# Fitting a nanobody to an Ascovirus MoaF-like protein

An exposed stretch of β-strands poses a mixed chemical problem: a binder must cover its greasy side chains while offering partners to the polar and charged groups beside them. On the MoaF-like domain-containing protein from Ascovirus, the site placed phenylalanines among threonines, amides and charges of both signs.

Target sequence: MTSSIKYPLKSATIQYSTDTFFNLKRVNFNHITINGFCNGKAYTETVQFSYKAISESVFMLWWYEYKTARTVTSVHDITNKRSYVNIFDRNSSVLYHLEGRIDEMDVSYEN

Starting nanobody: EVQLVESGGGLVQPGGSLRLSCTTSTSGFRIYVMGWYRQAPGKQRELVASINRSGRTDYADSMKGRFTISRDNARNTVFLEMNNLTTEDTAVYYCNAAAQDSSGKFSRYWGQGTQVTVSS

A model of the two together, with the target as the first chain:
Amino acid sequence: MTSSIKYPLKSATIQYSTDTFFNLKRVNFNHITINGFCNGKAYTETVQFSYKAISESVFMLWWYEYKTARTVTSVHDITNKRSYVNIFDRNSSVLYHLEGRIDEMDVSYEN
Amino acid sequence: EVQLVESGGGLVQPGGSLRLSCTTSTSGFRIYVMGWYRQAPGKQRELVASINRSGRTDYADSMKGRFTISRDNARNTVFLEMNNLTTEDTAVYYCNAAAQDSSGKFSRYWGQGTQVTVSS
């Protein structure tokens, strides 16, 4: 039996560039609200997300954004405050890989 | 609200330099990115340079090596140093900010612009 390590952040702000950055806010155990800019275009969307603990401090998260038609897979390295993201934009058929910093974090307390 | 006030524009000869400044005034909003855009007559507004809170900068390719963006965090001011100006740099220069409002939503805010004219 393997134990499940839960994703710890209630919110995070992640900056990849001056025109691509995101604020993620946890709504419940499997939903986040995304407020951000991507390539200079602002948007807001609440998505259902999934995650897997890679280690005690490294998490892979993934979700689909219906408003922007994007598939997102993100790795959050909490201890080192880094994020690595792949974004497939269905409208442009472009896969983006971005690396950035997690600038602001709040940790959730879950029972 | 977020208010942006530009200054430093004017008339300069080709090869000259100018320094633009933009001061933000805000209450309760968080400024994430500031930058400069420009618009020449009959053309679309284009990015010149931008800078985030940690000092990371991005420049349009056409500004290669001639323009420098910087910020003074204590005064909420961003600067654009423009060197080796040519007539192609004649435009209205707009300060821009990406800021988060009280609901958590990001929006883009614009100043009124400052005219830069490069002419002999």

Every structure and outcome here was computed, and none was measured. Numbering runs sequentially along each chain rather than by an antibody scheme.

Initially, the binder's first recognition loop, CDR1, laid Tyr32 and Val33 against target Phe21. CDR2 hydrogen-bonded around target Thr18, and CDR3 covered target Phe37. Each step altered the best design so far, called the template.

## Step 1: R30I, Y32R, V33Y and F106L

As for these changes, the binder ended up with far worse predicted binding. They removed the salt bridge from binder Arg30 to target Glu104 and replaced side chains surrounding target Phe21. No reliable pose emerged, and no single change could be blamed.

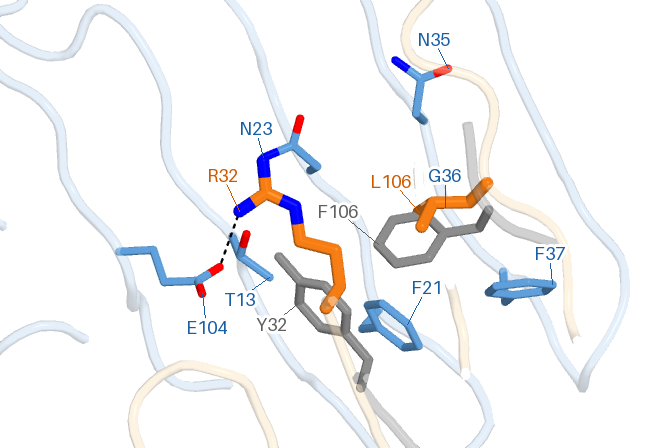
F106L and Y32R are shown near target Thr13, Phe21 and Phe37, with old side chains gray, new ones orange and target residues blue. In every panel, a dashed line is a polar contact in that particular model; the text follows the consensus of the predictions, so the two can differ.

## Step 2: S50Q and F106Y

This variant's predicted binding fell far below the template's. Binder Ser50 had hydrogen-bonded to target Thr18, while binder Phe106 lay against target Phe21 and Phe37. Both replacements were larger, so crowding was plausible, but the complex was too uncertain to tell.

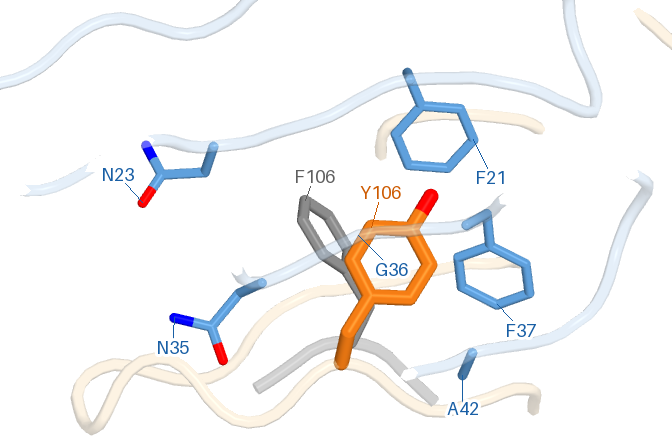
F106Y is overlaid on the template's pose, near target Phe21, Asn35 and Phe37.

## Step 3: V33L

With V33L, the binder was predicted to hold the target far more firmly. Leucine touched target Thr18 and Phe21 just as valine had, but its longer reach may have filled the space better. Elsewhere, binder Tyr32, Leu47 and Arg56 gained contact with target Asp103, Thr18 and Arg101, respectively, although some hydrogen bonds to the target backbone disappeared. This became the template.

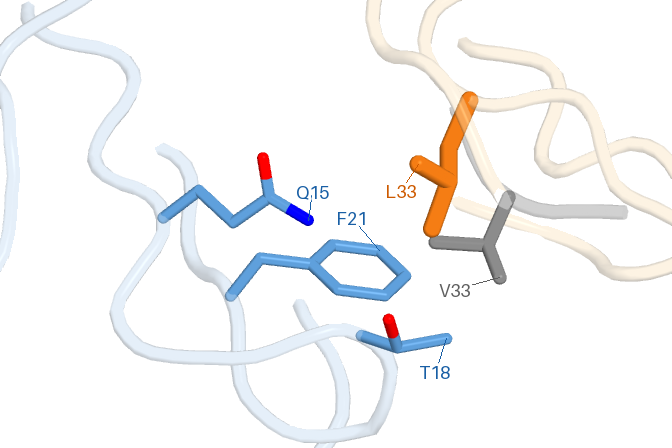
V33L is shown with target Gln15, Thr18 and Phe21.

## Step 4: Y32F, D58F, G104D and K105E

For this combination, the computed binding verdict was strongly unfavorable. The phenylalanines lacked the groups through which binder Tyr32 and Asp58 had hydrogen-bonded to target Asp103 and Thr18, and CDR3 became more acidic near target Asn35. Without a dependable pose, the cause stayed unresolved.

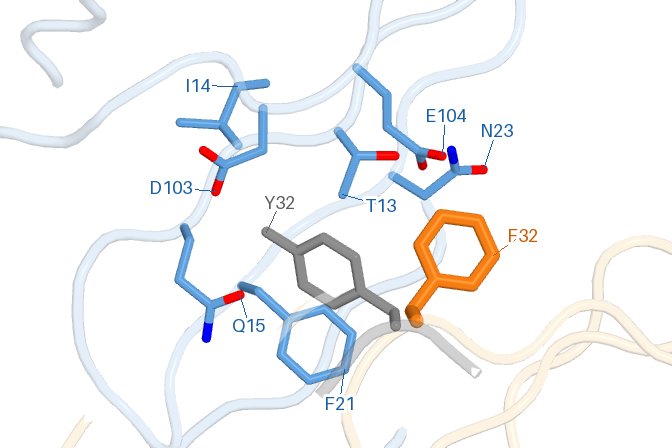
Y32F is shown with target Thr13, Phe21 and Asp103.

## Step 5: G55L and Q100M

The prediction flagged G55L with Q100M as an affinity gain. Binder Gln100 had only grazed target Asn23, whereas methionine settled against it. Binder Ser103 and Phe106 engaged target Asn35 as binder Lys105 released it. Binder position 55 made no lasting contact before or after, but an indirect contribution remained possible. Both changes entered the template.

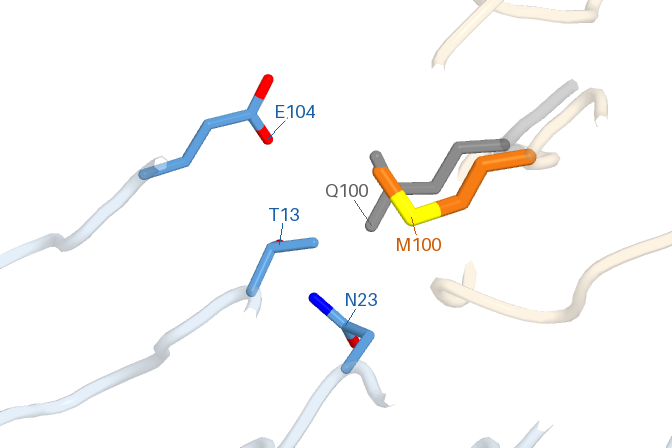
Q100M is shown with target Thr13, Asn23 and Glu104.

## Step 6: R108K

As for R108K, modelled binding ended up about where it had been. Binder Arg108 had formed a salt bridge with target Asp19 and a hydrogen bond to the target's Thr18 backbone. Lysine lost these but stayed against target Phe37 and reached Phe21, perhaps compensating. The template kept arginine.

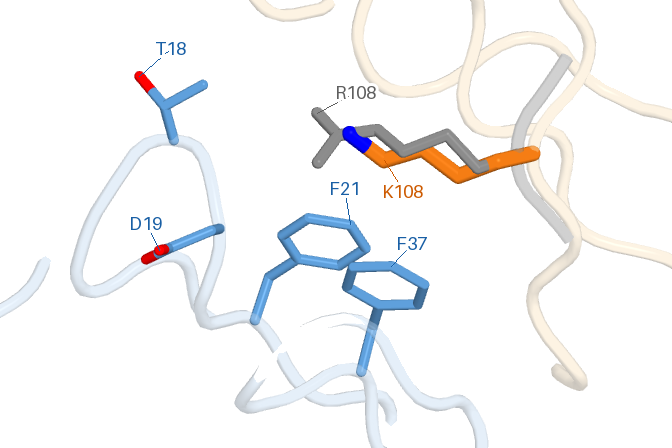
R108K is shown with target Thr18, Asp19, Phe21 and Phe37.

## Step 7: S54T and S103D

This variant greatly underperformed the template in predicted binding. Binder Ser54's hydrogen bond to the backbone of target Asp103 vanished, as did binder Ser103's backbone bond to target Asn35. Binder Asp58 also ended up near target Asp19, suggesting a shifted fit with some charge repulsion.

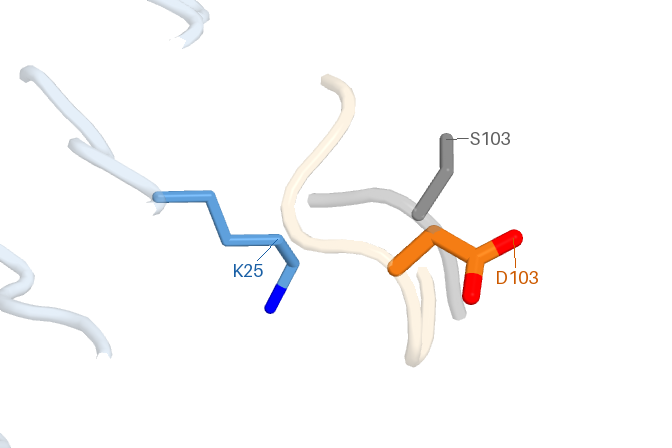
S103D is shown with target Lys25.

## Step 8: K105V

With K105V, the binder was expected to hold the target less firmly. Lysine had rested on target Thr44, whereas valine only brushed it and target Asn35. The shorter, uncharged side chain probably lacked the reach, and a new hydrogen bond from binder Tyr37 to target Asp19 apparently did not compensate.

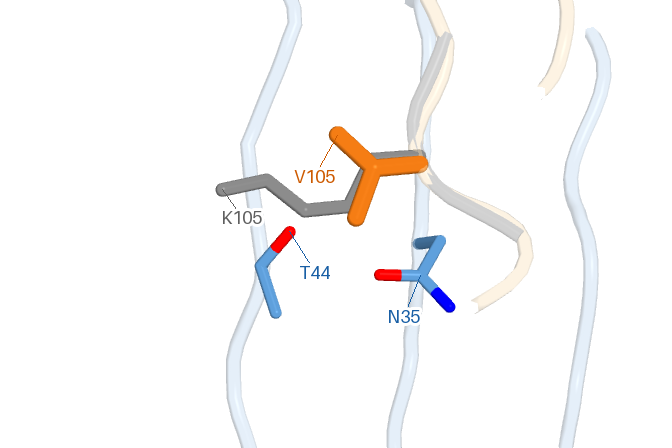
K105V is shown with target Asn35 and Thr44.

## Step 9: S54G and K105R

For S54G with K105R, the predicted binding verdict was neutral. Arginine, long and positive like lysine, preserved the contact with target Thr44. Glycine gave up the hydrogen bond to target Asp103, suggesting that this loss alone had not explained step 7. Neither change was kept.

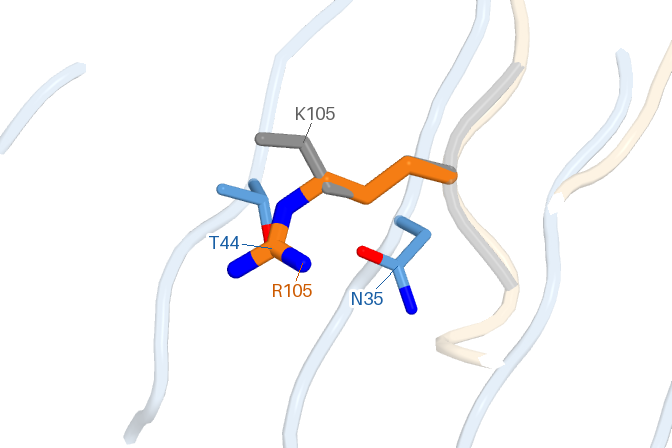
K105R is shown with target Asn35 and Thr44.

## Step 10: L33S and R108L

This pair was flagged for a predicted affinity loss. Binder Ser33 hydrogen-bonded to the backbone of target Thr18 but offered less nonpolar surface beside target Phe21. Binder Leu108 still met target Phe37 but lost arginine's polar links. Since step 6 had tolerated losing those links, position 33 was a reasonable, unproven suspect.

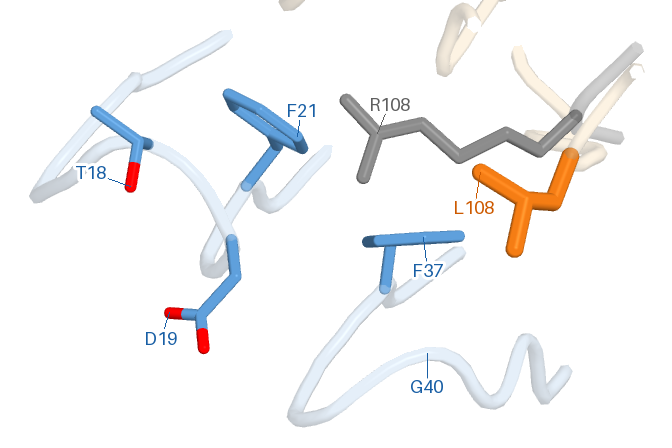
R108L is shown with target Thr18, Asp19 and Phe37.

## Step 11: Y32L and L33S

As for Y32L with L33S, the binder ended up binding worse in the prediction. Binder Leu32 retained target Phe21 but lost tyrosine's contacts with target Thr13, Gln15 and Asp103. Binder Ser33 again bonded to the target backbone. Together, the smaller side chains probably covered this patch less well.

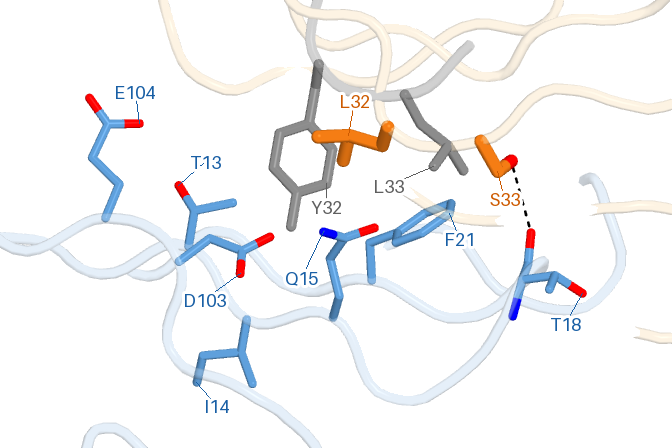
Y32L and L33S are shown with target Thr13, Thr18, Phe21 and Asp103.

## Step 12: S54R, R56E, M100R and R108Q

This variant's computed binding trailed the template's by a wide margin. Binder Arg100 gained a salt bridge to target Glu104, but the bridges from binder Arg56 to target Asp103 and binder Arg108 to target Asp19 were gone. Binder Arg54 also sat near target Arg101, where like charges may have repelled.

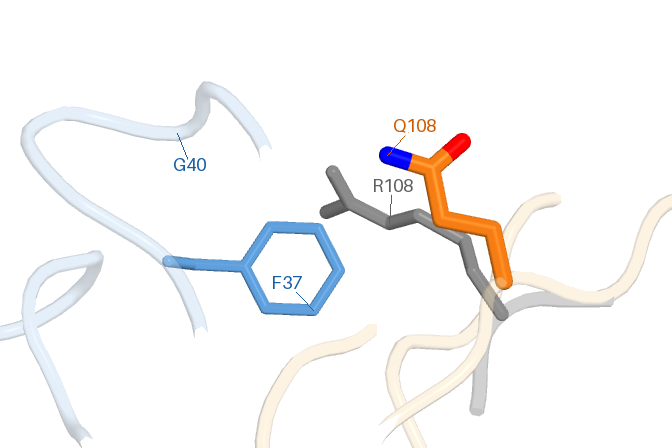
R108Q is shown near target Phe37 and Gly40, with the template overlaid on the variant's pose.

## Step 13: R30F, Y32A, L33Y and S54N

With these changes, the binder's predicted grip was far weaker. They removed binder Arg30's pairing with target Glu104, stripped away binder Tyr32's ring and placed a bulky ring next door. The variant could not be positioned reliably, so its contacts offered no explanation.

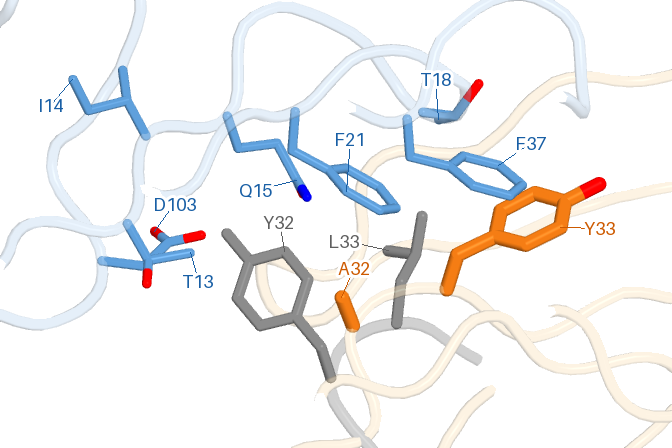
Y32A and L33Y are shown with target Gln15, Thr18, Phe21 and Asp103.

## Step 14: L33Q

For L33Q, the modelled binding verdict was strongly unfavorable. Glutamine still touched target Thr18 and Phe21 and even hydrogen-bonded to the former's backbone. However, binder Leu47 and Ser50 lost their interactions with target Thr18. This isolated change suggested that a polar amide suited the spot poorly, since a new hydrogen bond need not repay the cost of shedding water.

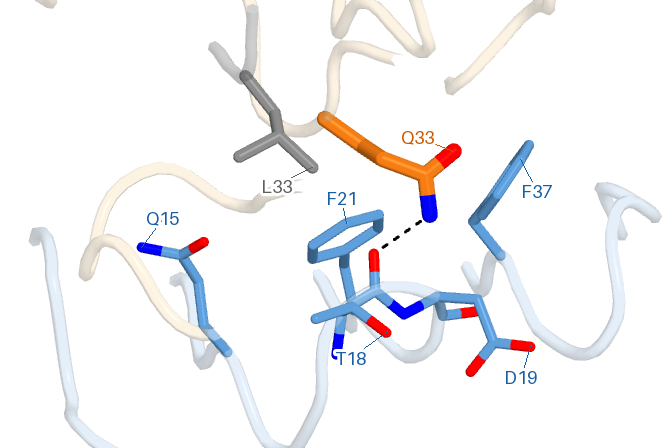
L33Q is shown with target Gln15, Thr18 and Phe21.

## Step 15: R30D, S50Q, S102W and K105Y

The prediction flagged a large affinity loss for this set. Aspartate reversed the binder charge that had paired with target Glu104, glutamine replaced a small partner of target Thr18, and CDR3 gained bulky rings. No trustworthy pose was available to distinguish these possible causes.

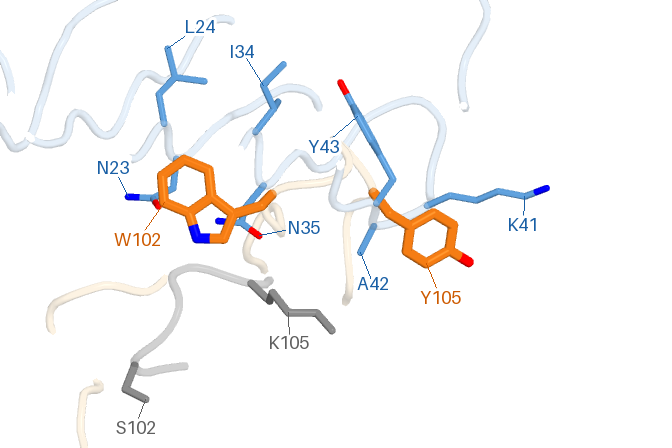
S102W and K105Y are overlaid on the template's pose, near target Asn23, Asn35 and Tyr43.

## Step 16: D58I, A98V, A99L and K105R

As for this group, the binder ended up with better predicted binding. Binder Ile58 traded a hydrogen bond for packing on target Thr18, whose methyl group can suit a nonpolar partner. Binder Val98 kept alanine's contact with target Phe21, binder Leu99 made no stable contact, and binder Arg105 only skimmed target Asn35 and Thr44. Binder Leu33 shifted from target Thr18 to Gln15. Improved nonpolar packing was plausible, but no change was isolated, and all were kept.

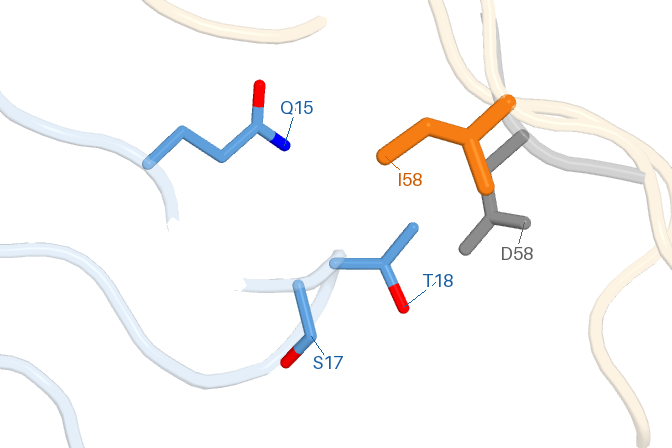
D58I is shown with target Gln15, Ser17 and Thr18.

## The resulting design

The best design came from step 16 and carried V33L, G55L, D58I, A98V, A99L, Q100M and K105R. Its interface was confidently modelled, and its predicted binding was far better than the starting nanobody's.

Final sequence: EVQLVESGGGLVQPGGSLRLSCTTSTSGFRIYLMGWYRQAPGKQRELVASINRSLRTIYADSMKGRFTISRDNARNTVFLEMNNLTTEDTAVYYCNAVLMDSSGRFSRYWGQGTQVTVSS

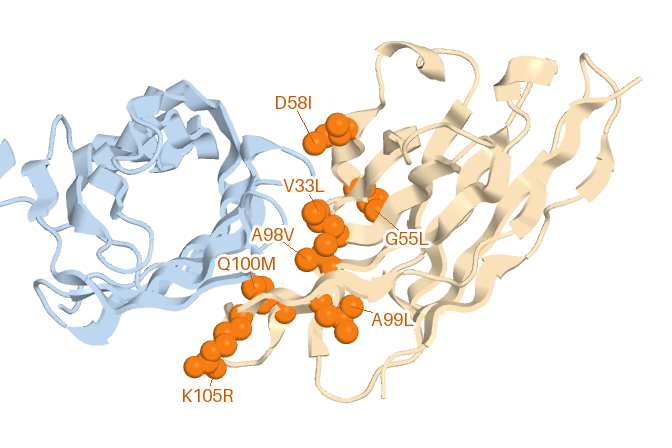
The whole final complex is shown with the target pale blue, the binder pale orange and side chains that differ from the start as orange spheres.

## What this target wants from a binder

The predictions favored a nonpolar center over target Phe21 and Phe37. Leucine at binder position 33 had the clearest support, beating both valine and glutamine in single changes. In the best design, binder Tyr32, Val98 and Phe106 joined it around target Phe21, while binder Leu47 and Ile58 covered target Thr18 and binder Met100 met target Asn23.

Around that center, the favored design answered acids with positive charges: binder Arg30 and Arg53 faced target Glu104, binder Arg56 faced target Asp103, and binder Arg108 faced target Asp19. Binder Tyr32 and Asn52 added hydrogen bonds to target Asp103. Either lysine or arginine appeared acceptable at binder positions 105 and 108.

The predictions disfavored polar side chains at binder position 33 and valine at 105. With less certainty, because those changes came in groups, they also argued against replacing binder Arg30, Tyr32, Ser50 or Phe106, and against adding like charges across the interface.